The starting design was a 118-residue nanobody (VHH) modelled against the phosphocarrier protein HPr from an unclassified member of Candidatus Omnitrophota. It sat on a mostly helical face of the target and touched it with all three CDR loops. No binding was measured, and every structure and outcome described here came from a predictive model.

Target sequence, possibly one domain of the protein: MDSSTLVGMVVEHAETTQAKRSITVPCRLGMHLRVAALVVTMARNFQSDIQLCSNRLCVSAKSMLGMLELAAVRGKRLSLVARGADADRAVQVIADLFESKDVLCKGELTDEEVVDGHA

Starting nanobody: QVKLEESGGGLVQAGGSLRLSCAASGRTPGIIRVGWFRQTPGKERELVAAINILDGDTHYADSVKGRFTISRDNAKSTVYLQMNSLKPEDTAVYYCAAKEVKRGYDYWGPGTQVTVSS

In silico complex, binder last:
């Protein structure tokens, strides 16, 4: 009773490409409203289904409510999974966004400002 | 697949103004930033202004700060460069370019000539 082989052969539906990558939340204030909005806006440019997973919780990267439900803090490792015709590109672009702290976390106080101003 | 096309270039007297437009057609879902570059003969292309199309953040070269303003209209897929207080040294071919996150500017328009006469 294993029809996964037949499902695997349904590649001709053009949405069988899957890509996965680990990302880390870079922003000092975590996955707050602005960060979630940027990720959602970028994710919605892709045709693929895109999920971010924290432990057992997986949410759509295209859902604002889902993204906020993650409640991911700085340093939290998430699994980024995309499934669809542009899955490889979606994973690459969104992972790159998470690596671009100056874009994603703009407006936050830097660690240097916090430490220097109060040390 | 994204195609960029500049418009609005031309001849203007020093102290005058021009507005350049960069219209994007086609689709590349990874574009995060659009920039205006300029090049004079014999010199390397230089970044003049850039805008992040997700959050509207801007960057300007020191030589144009206070005189040039970059803006976007995401509904029209268009980025503008308002150029005020033009000087003869602003004479150049102006190029619109776009980049994806963590890549260089890989998408370029054909360029538009701006000539500022004394």
């Amino acid at each position: 009773m294993d029809s996964s082989t037949l499902v695997g052969m349904v590649v001709e539906h053009a949405e069988t490409t899957q890509a996965k990558r680990s990302i880390t939340v870079p922003c000092r204030l975590g996955m707050h409203l602005r960060v979630a909005a940027l990720v959602v806006t970028m994710a919605r440019n892709f045709q693929s289904d895109i999920q971010l997973c924290s432990n057992r919780l997986c949410v759509s990267a295209k859902s604002m409510l889902g993204m906020l439900e993650l409640a991911a803090v700085r340093g939290k490792r998430l699994s980024l999974v995309a499934r669809g015709a542009d899955a490889d590109r979606a994973v690459q672009v969104i992972a790159d966004l998470f690596e671009s702290k100056d874009v994603l976390c703009k407006g936050e106080l830097t660690d240097e400002e916090v430490v220097d101003g109060h040390a | 697949q994204v195609k960029l096309e500049e418009s609005g270039g031309g001849l203007v007297q020093a102290g005058g103004s021009l507005r350049l437009s960069c219209a994007a057609s086609g689709r590349t879902p990874g574009i995060i930033r659009v920039g205006w570059f300029r090049q004079t003969p014999g010199k390397e292309r230089e970044l003049v202004a850039a805008i992040n199309i997700l959050d509207g953040d801007t960057h300007y070269a020191d030589s144009v700060k206070g005189r040039f303003t970059i803006s976007r209209d995401n509904a029209k897929s268009t980025v503008y460069l308002q150029m005020n207080s033009l000087k003869p040294e602003d004479t150049a071919v102006y190029y619109c370019a776009a980049k994806e996150v963590k890549r260089g500017y890989d998408y370029w328009g054909p360029g538009t000539q701006v000539t500022v006469s004394s």

Residues are numbered sequentially along each chain, not by an antibody scheme. In CDR1, Arg27 and Pro29 made hydrogen bonds with the target's Asn45, Pro29 also rested on its Asn45 and Phe46, and Ile32 lay against its Val103. In CDR2, Leu54 covered the target's Leu38 and Met42, Asp55 formed salt bridges with its Arg34 and Lys106, and Asp57 also paired with Lys106. In CDR3, Glu100 paired with the target's Arg89, Val101 and Lys102 leaned on its Asp96, and Lys102 reached its Glu99.

Each design carried one replacement in the nanobody and was compared with the template, meaning the best design up to that point.

V101Y, in CDR3, ranked far lower than the starting design. Val101 had sat against the target's Asp96, but with tyrosine there the model could not place the nanobody with confidence. A large aromatic ring may not have fitted where the compact valine met the helix, although no reliable structure was available to show this.

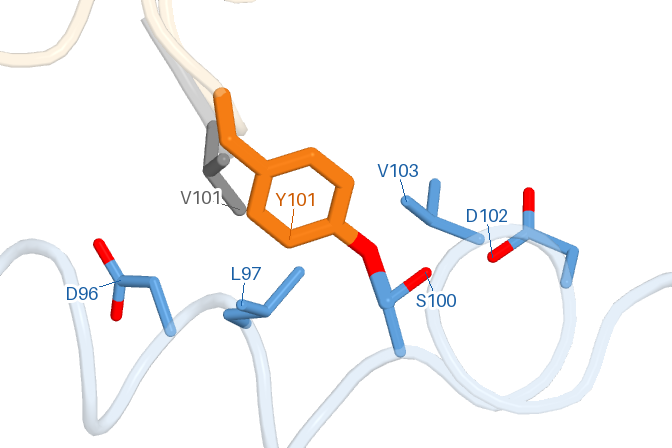
V101Y near the target's Asp96, Leu97 and Ser100, with the old side chain in gray, the new one in orange and target residues in blue. These views use one predicted model apiece and draw its polar contacts as dashes; the discussion ignores those that don't recur across predictions.

D57N, in CDR2, ranked about level with the template and was not kept. Removing the charge ended this position's salt bridge with the target's Lys106, and Asn57 only grazed its Gly107. The nanobody shifted, losing the Arg27 hydrogen bond while bringing its Arg33 and Asn52 against the target's Leu109. These gains may have offset the losses.

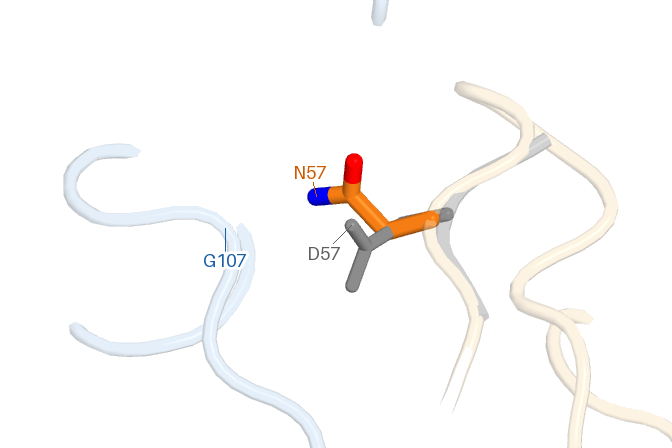
D57N beside the target's Gly107, with the old binder laid onto the new pose.

R27D, in CDR1, was superior by the score and became the template. Arg27 had donated a hydrogen bond to the backbone of the target's Asn45, whereas Asp27 formed a salt bridge with its Arg89. The nanobody's Val101 also gained contact with the target's Leu97. Putting a negative charge in place of a positive one near Arg89 was the likely benefit.

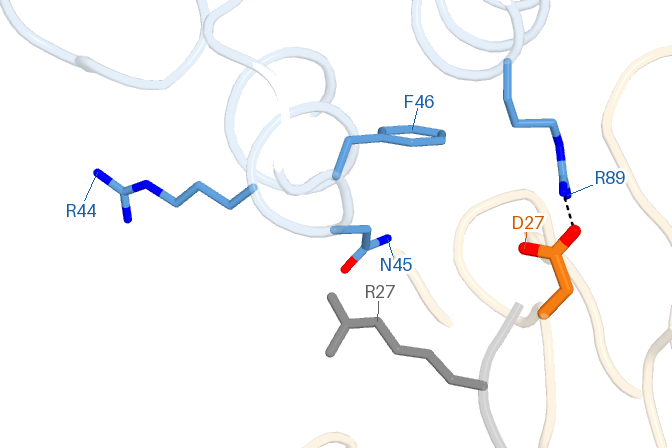
R27D with the target's Arg44, Asn45, Phe46 and Arg89.

P29T, also in CDR1, left the ranking essentially unchanged, and the template stayed as it was. Like proline, threonine lay against the target's Asn45 and Phe46 and made a backbone hydrogen bond to Asn45. The proline ring was apparently not needed for either interaction.

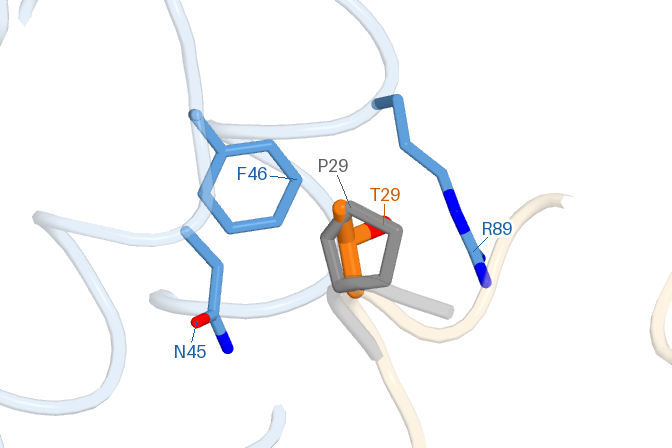
P29T with the target's Asn45, Phe46 and Arg89.

P29A ranked higher and joined R27D in the template. Alanine kept the same backbone hydrogen bond to the target's Asn45 and the same packing against Asn45 and Phe46, so the contacts did not explain the gain. A smaller residue may have let the loop settle more easily than proline or threonine did.

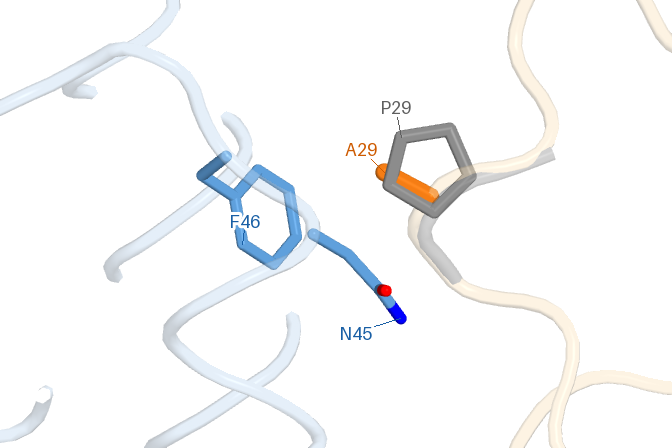
P29A against the target's Asn45 and Phe46.

L54E, in CDR2, was far inferior by the score. Leu54 had lain across the target's Leu38, Thr41 and Met42. Glutamate still touched all three and added a hydrogen bond to its Asn45, but the pose moved: the nanobody's Ile32 met the target's Met42, and Asp55 lost its salt bridge with the target's Arg34. Placing a carboxylate on this largely nonpolar patch probably cost more than the new bond returned.

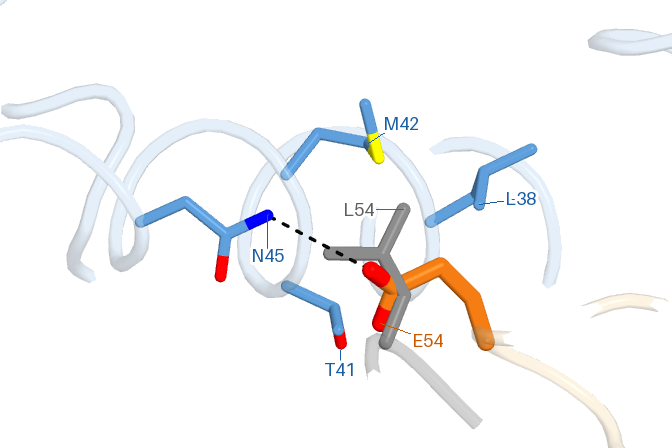
L54E over the target's Leu38, Thr41, Met42 and Asn45.

G30M, in CDR1, was expected to hurt badly. Gly30 had only brushed the target's Met42, Arg89 and Val93, and the methionine design had no dependable binding pose. Those light contacts may have marked a place where the loop ran too close to the target to leave room for a long side chain. The loop may also have relied on glycine's backbone freedom.

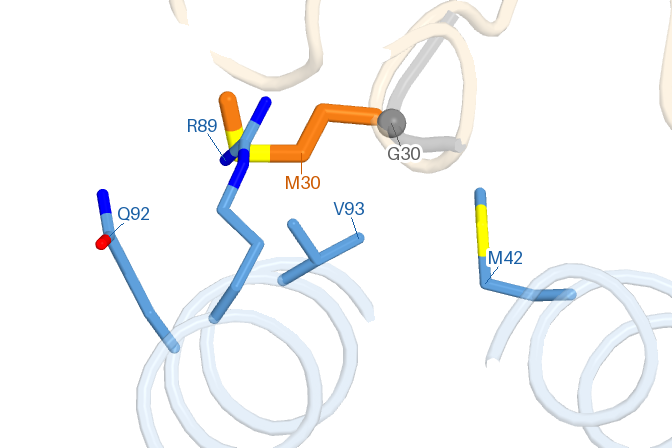
G30M laid onto the earlier design's pose, near the target's Met42, Arg89, Gln92 and Val93.

A29D ranked much lower than the template. Aspartate preserved alanine's backbone hydrogen bond and its contacts with the target's Asn45 and Phe46, but it brought a negative charge close to the target's Asp86, and the nanobody shifted. Repulsion was the likely cause, since threonine, of similar size but uncharged, had been tolerated here.

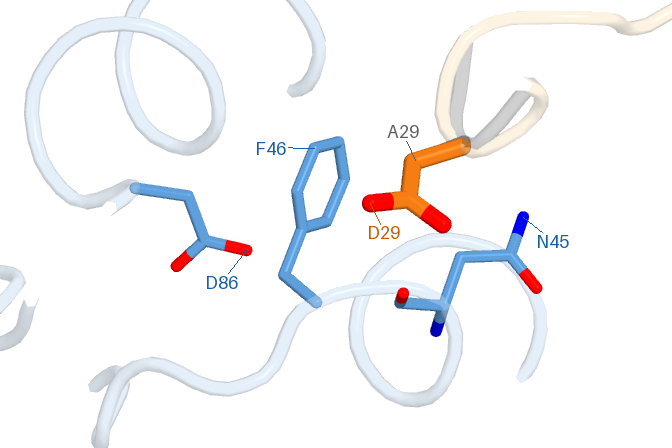
A29D with the target's Asn45, Phe46 and Asp86.

E100R, in CDR3, was inferior by the score. Glu100 had formed a salt bridge with the target's Arg89. The replacement set two positive charges close together instead, and the pose changed. Together with R27D, this suggested that Arg89 was best met by acidic side chains.

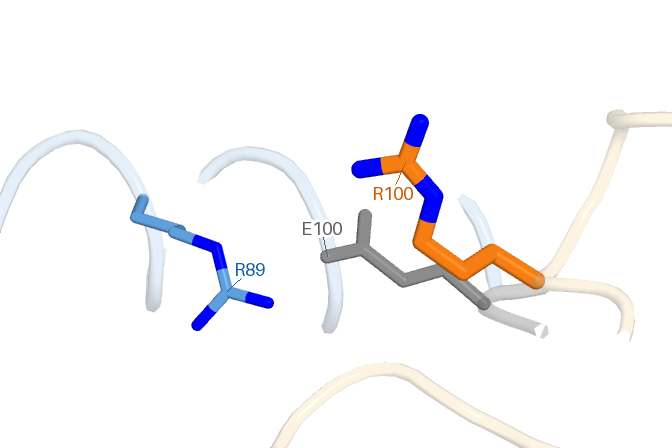
E100R next to the target's Arg89.

D27I also involved CDR1's end of this site, and it ranked lower. Isoleucine could not continue Asp27's salt bridge with the target's Arg89 and found no consistent contact of its own. The backbone hydrogen bond from the nanobody's Ala29 to the target's Asn45 disappeared too. Aspartate therefore seemed to do more than remove the original arginine, and its charge pair may have held the loop in place.

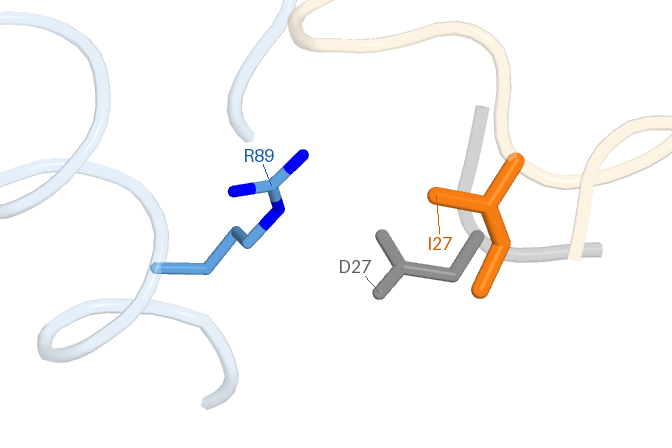
D27I near the target's Arg89.

I32Y, in CDR1, was expected to help and was carried forward with R27D and P29A. Both isoleucine and tyrosine rested on the target's Val103, and no new partner appeared. The broader ring may have covered that nonpolar side chain more fully, though the contacts alone did not establish this.

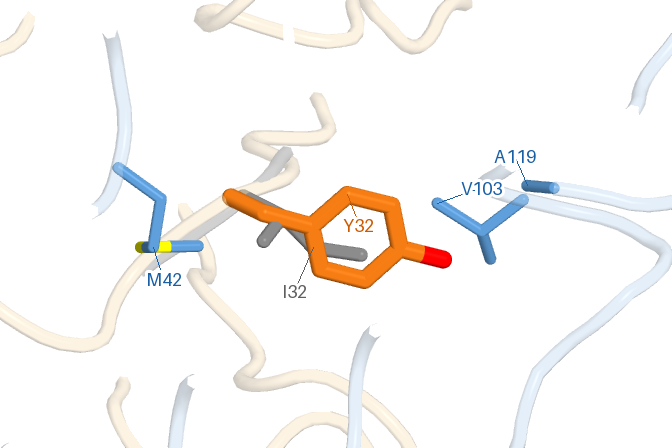
I32Y with the target's Met42, Val103 and Ala119.

L54V ranked below this new template. Valine touched the same target residues as leucine, namely Leu38, Thr41 and Met42, and the nanobody's Lys102 gained packing against the target's Glu99. The shorter, beta-branched side chain perhaps filled the patch less well. Taken with L54E, the result pointed to a need for both nonpolar character and leucine's reach.

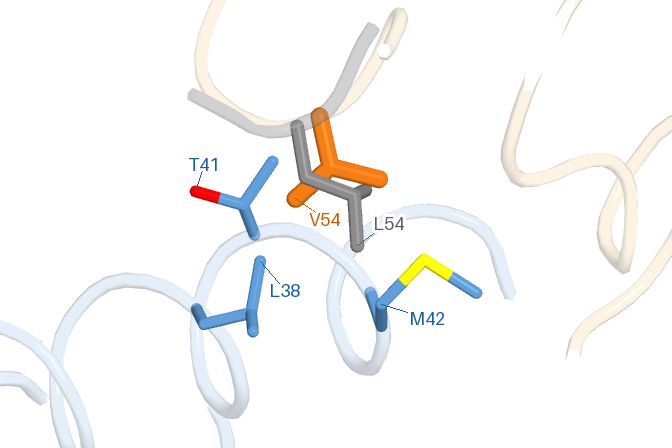
L54V over the target's Leu38, Thr41 and Met42.

R33W, in CDR1, proved much inferior by the score. Arg33 had lain against Ala119, the last residue of the target sequence, while tryptophan made no lasting contact with the target. That small loss hardly accounted for so large a drop. The missing positive charge or the effect of a bulky ring on neighbouring loops may have contributed.

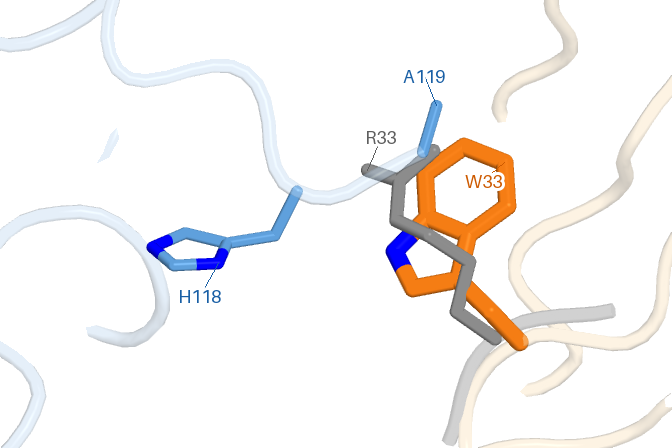
R33W near the target's His118 and Ala119.

Y105V, in CDR3, was expected to hurt. Tyr105 had made only glancing contact with the target's Ala119, and valine made none that persisted, yet the pose moved. The nanobody's Asp27 gained packing on the target's Arg89, and Val101 gained a backbone hydrogen bond to its Ser100. Meanwhile Ala29 stopped packing against the target's Asn45, and Lys102 lost its salt bridge with Glu99. The tyrosine may have worked indirectly, by supporting the shape of CDR3.

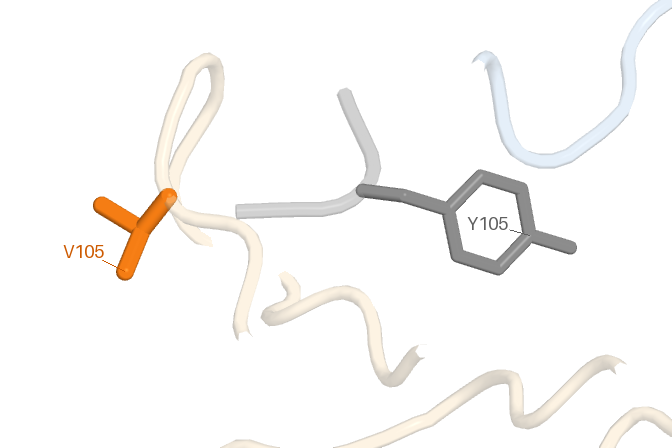
Y105V with the old binder laid onto the new pose and no target residue close enough to be drawn.

A29G came out about even with the template, so alanine stayed. Glycine retained the backbone hydrogen bond to the target's Asn45 but no longer packed against Asn45 or Phe46, while the nanobody's Asp27 gained packing on the target's Arg89. Side-chain contact at position 29 thus appeared dispensable, or at least easily compensated.

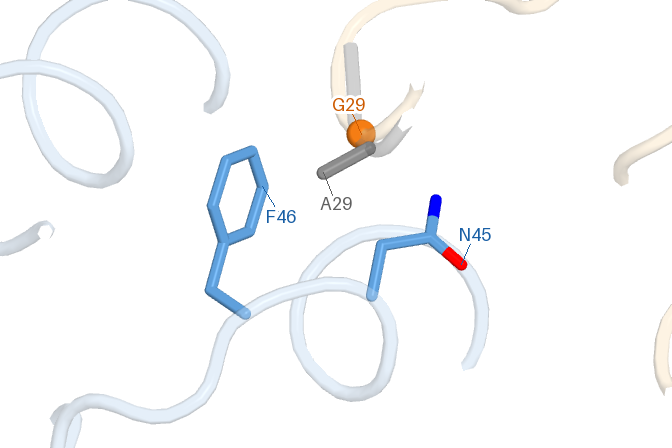
A29G beside the target's Asn45 and Phe46.

I53L, in CDR2, ranked higher and entered the template. Ile53 had no regular contact with the target, and Leu53 only skimmed its Thr41, while the neighbouring Leu54 lost contact with the target's Leu38. These changes offered no clear reason for the gain. Moving the side-chain branch away from the backbone may have eased the conformation of the loop.

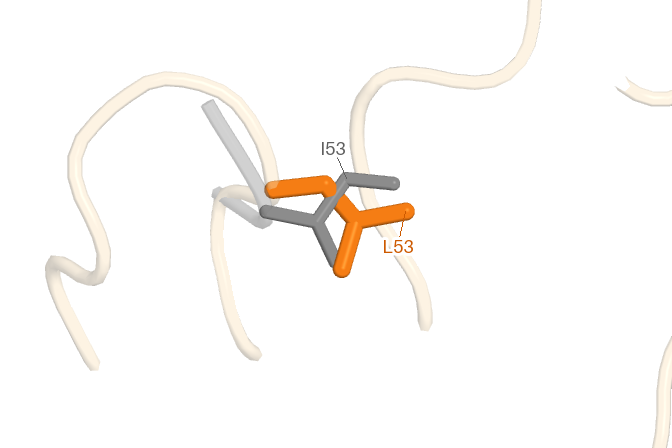
I53L, with no target residue close enough to be drawn.

I31L, in CDR1, made no real difference to the score and was not adopted. A faint contact with the target's Asn45 gave way to an equally faint one with its Met42. Elsewhere, the nanobody's Leu54 regained the target's Leu38, and Lys102 packed against its Glu99. Either isomer seemed adequate at this lightly engaged position.

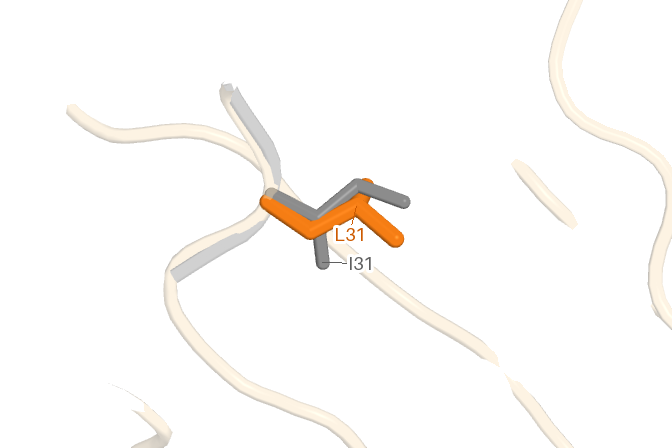
I31L, shown without target residues because none lay close enough.

The best design overall was R27D+P29A+I32Y+I53L. It ranked far higher than the starting nanobody, and its interface was predicted with confidence.

Final nanobody: QVKLEESGGGLVQAGGSLRLSCAASGDTAGIYRVGWFRQTPGKERELVAAINLLDGDTHYADSVKGRFTISRDNAKSTVYLQMNSLKPEDTAVYYCAAKEVKRGYDYWGPGTQVTVSS

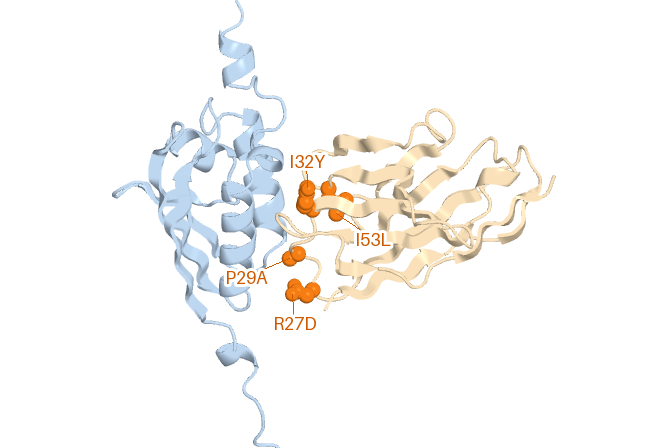
The whole final complex, with the target in pale blue, the binder in pale orange and the side chains that differ from the start as orange spheres.

For this target, the predictions favored acidic side chains at binder positions 27 and 100, both paired with the target's Arg89. They favored a small, uncharged residue, alanine or glycine, at position 29, where the backbone bonded to the target's Asn45. The nonpolar contacts were best served by Tyr32 on the target's Val103, Leu54 on its Thr41 and Met42, and a compact Val101 on its Asp96 and Leu97. Leucine was preferred to isoleucine at position 53 despite little direct contact.

In the final model, the binder's Lys102 also paired with the target's Glu99 and Asp55 rested on its Leu38, though neither position was varied. The binder's Asp57 paired with the target's Lys106, but asparagine there had done about as well.

The predictions argued against placing like charges together, whether an acid at position 29 near the target's Asp86 or a base at 100 near its Arg89. They also disfavored a nonpolar residue at 27, a charged or shorter side chain at 54, and added bulk at 30 or 101. The binder's Gly30, Arg33 and Tyr105 touched the target only modestly, yet the one replacement tried at each ranked lower, so the predictions favored leaving them in place.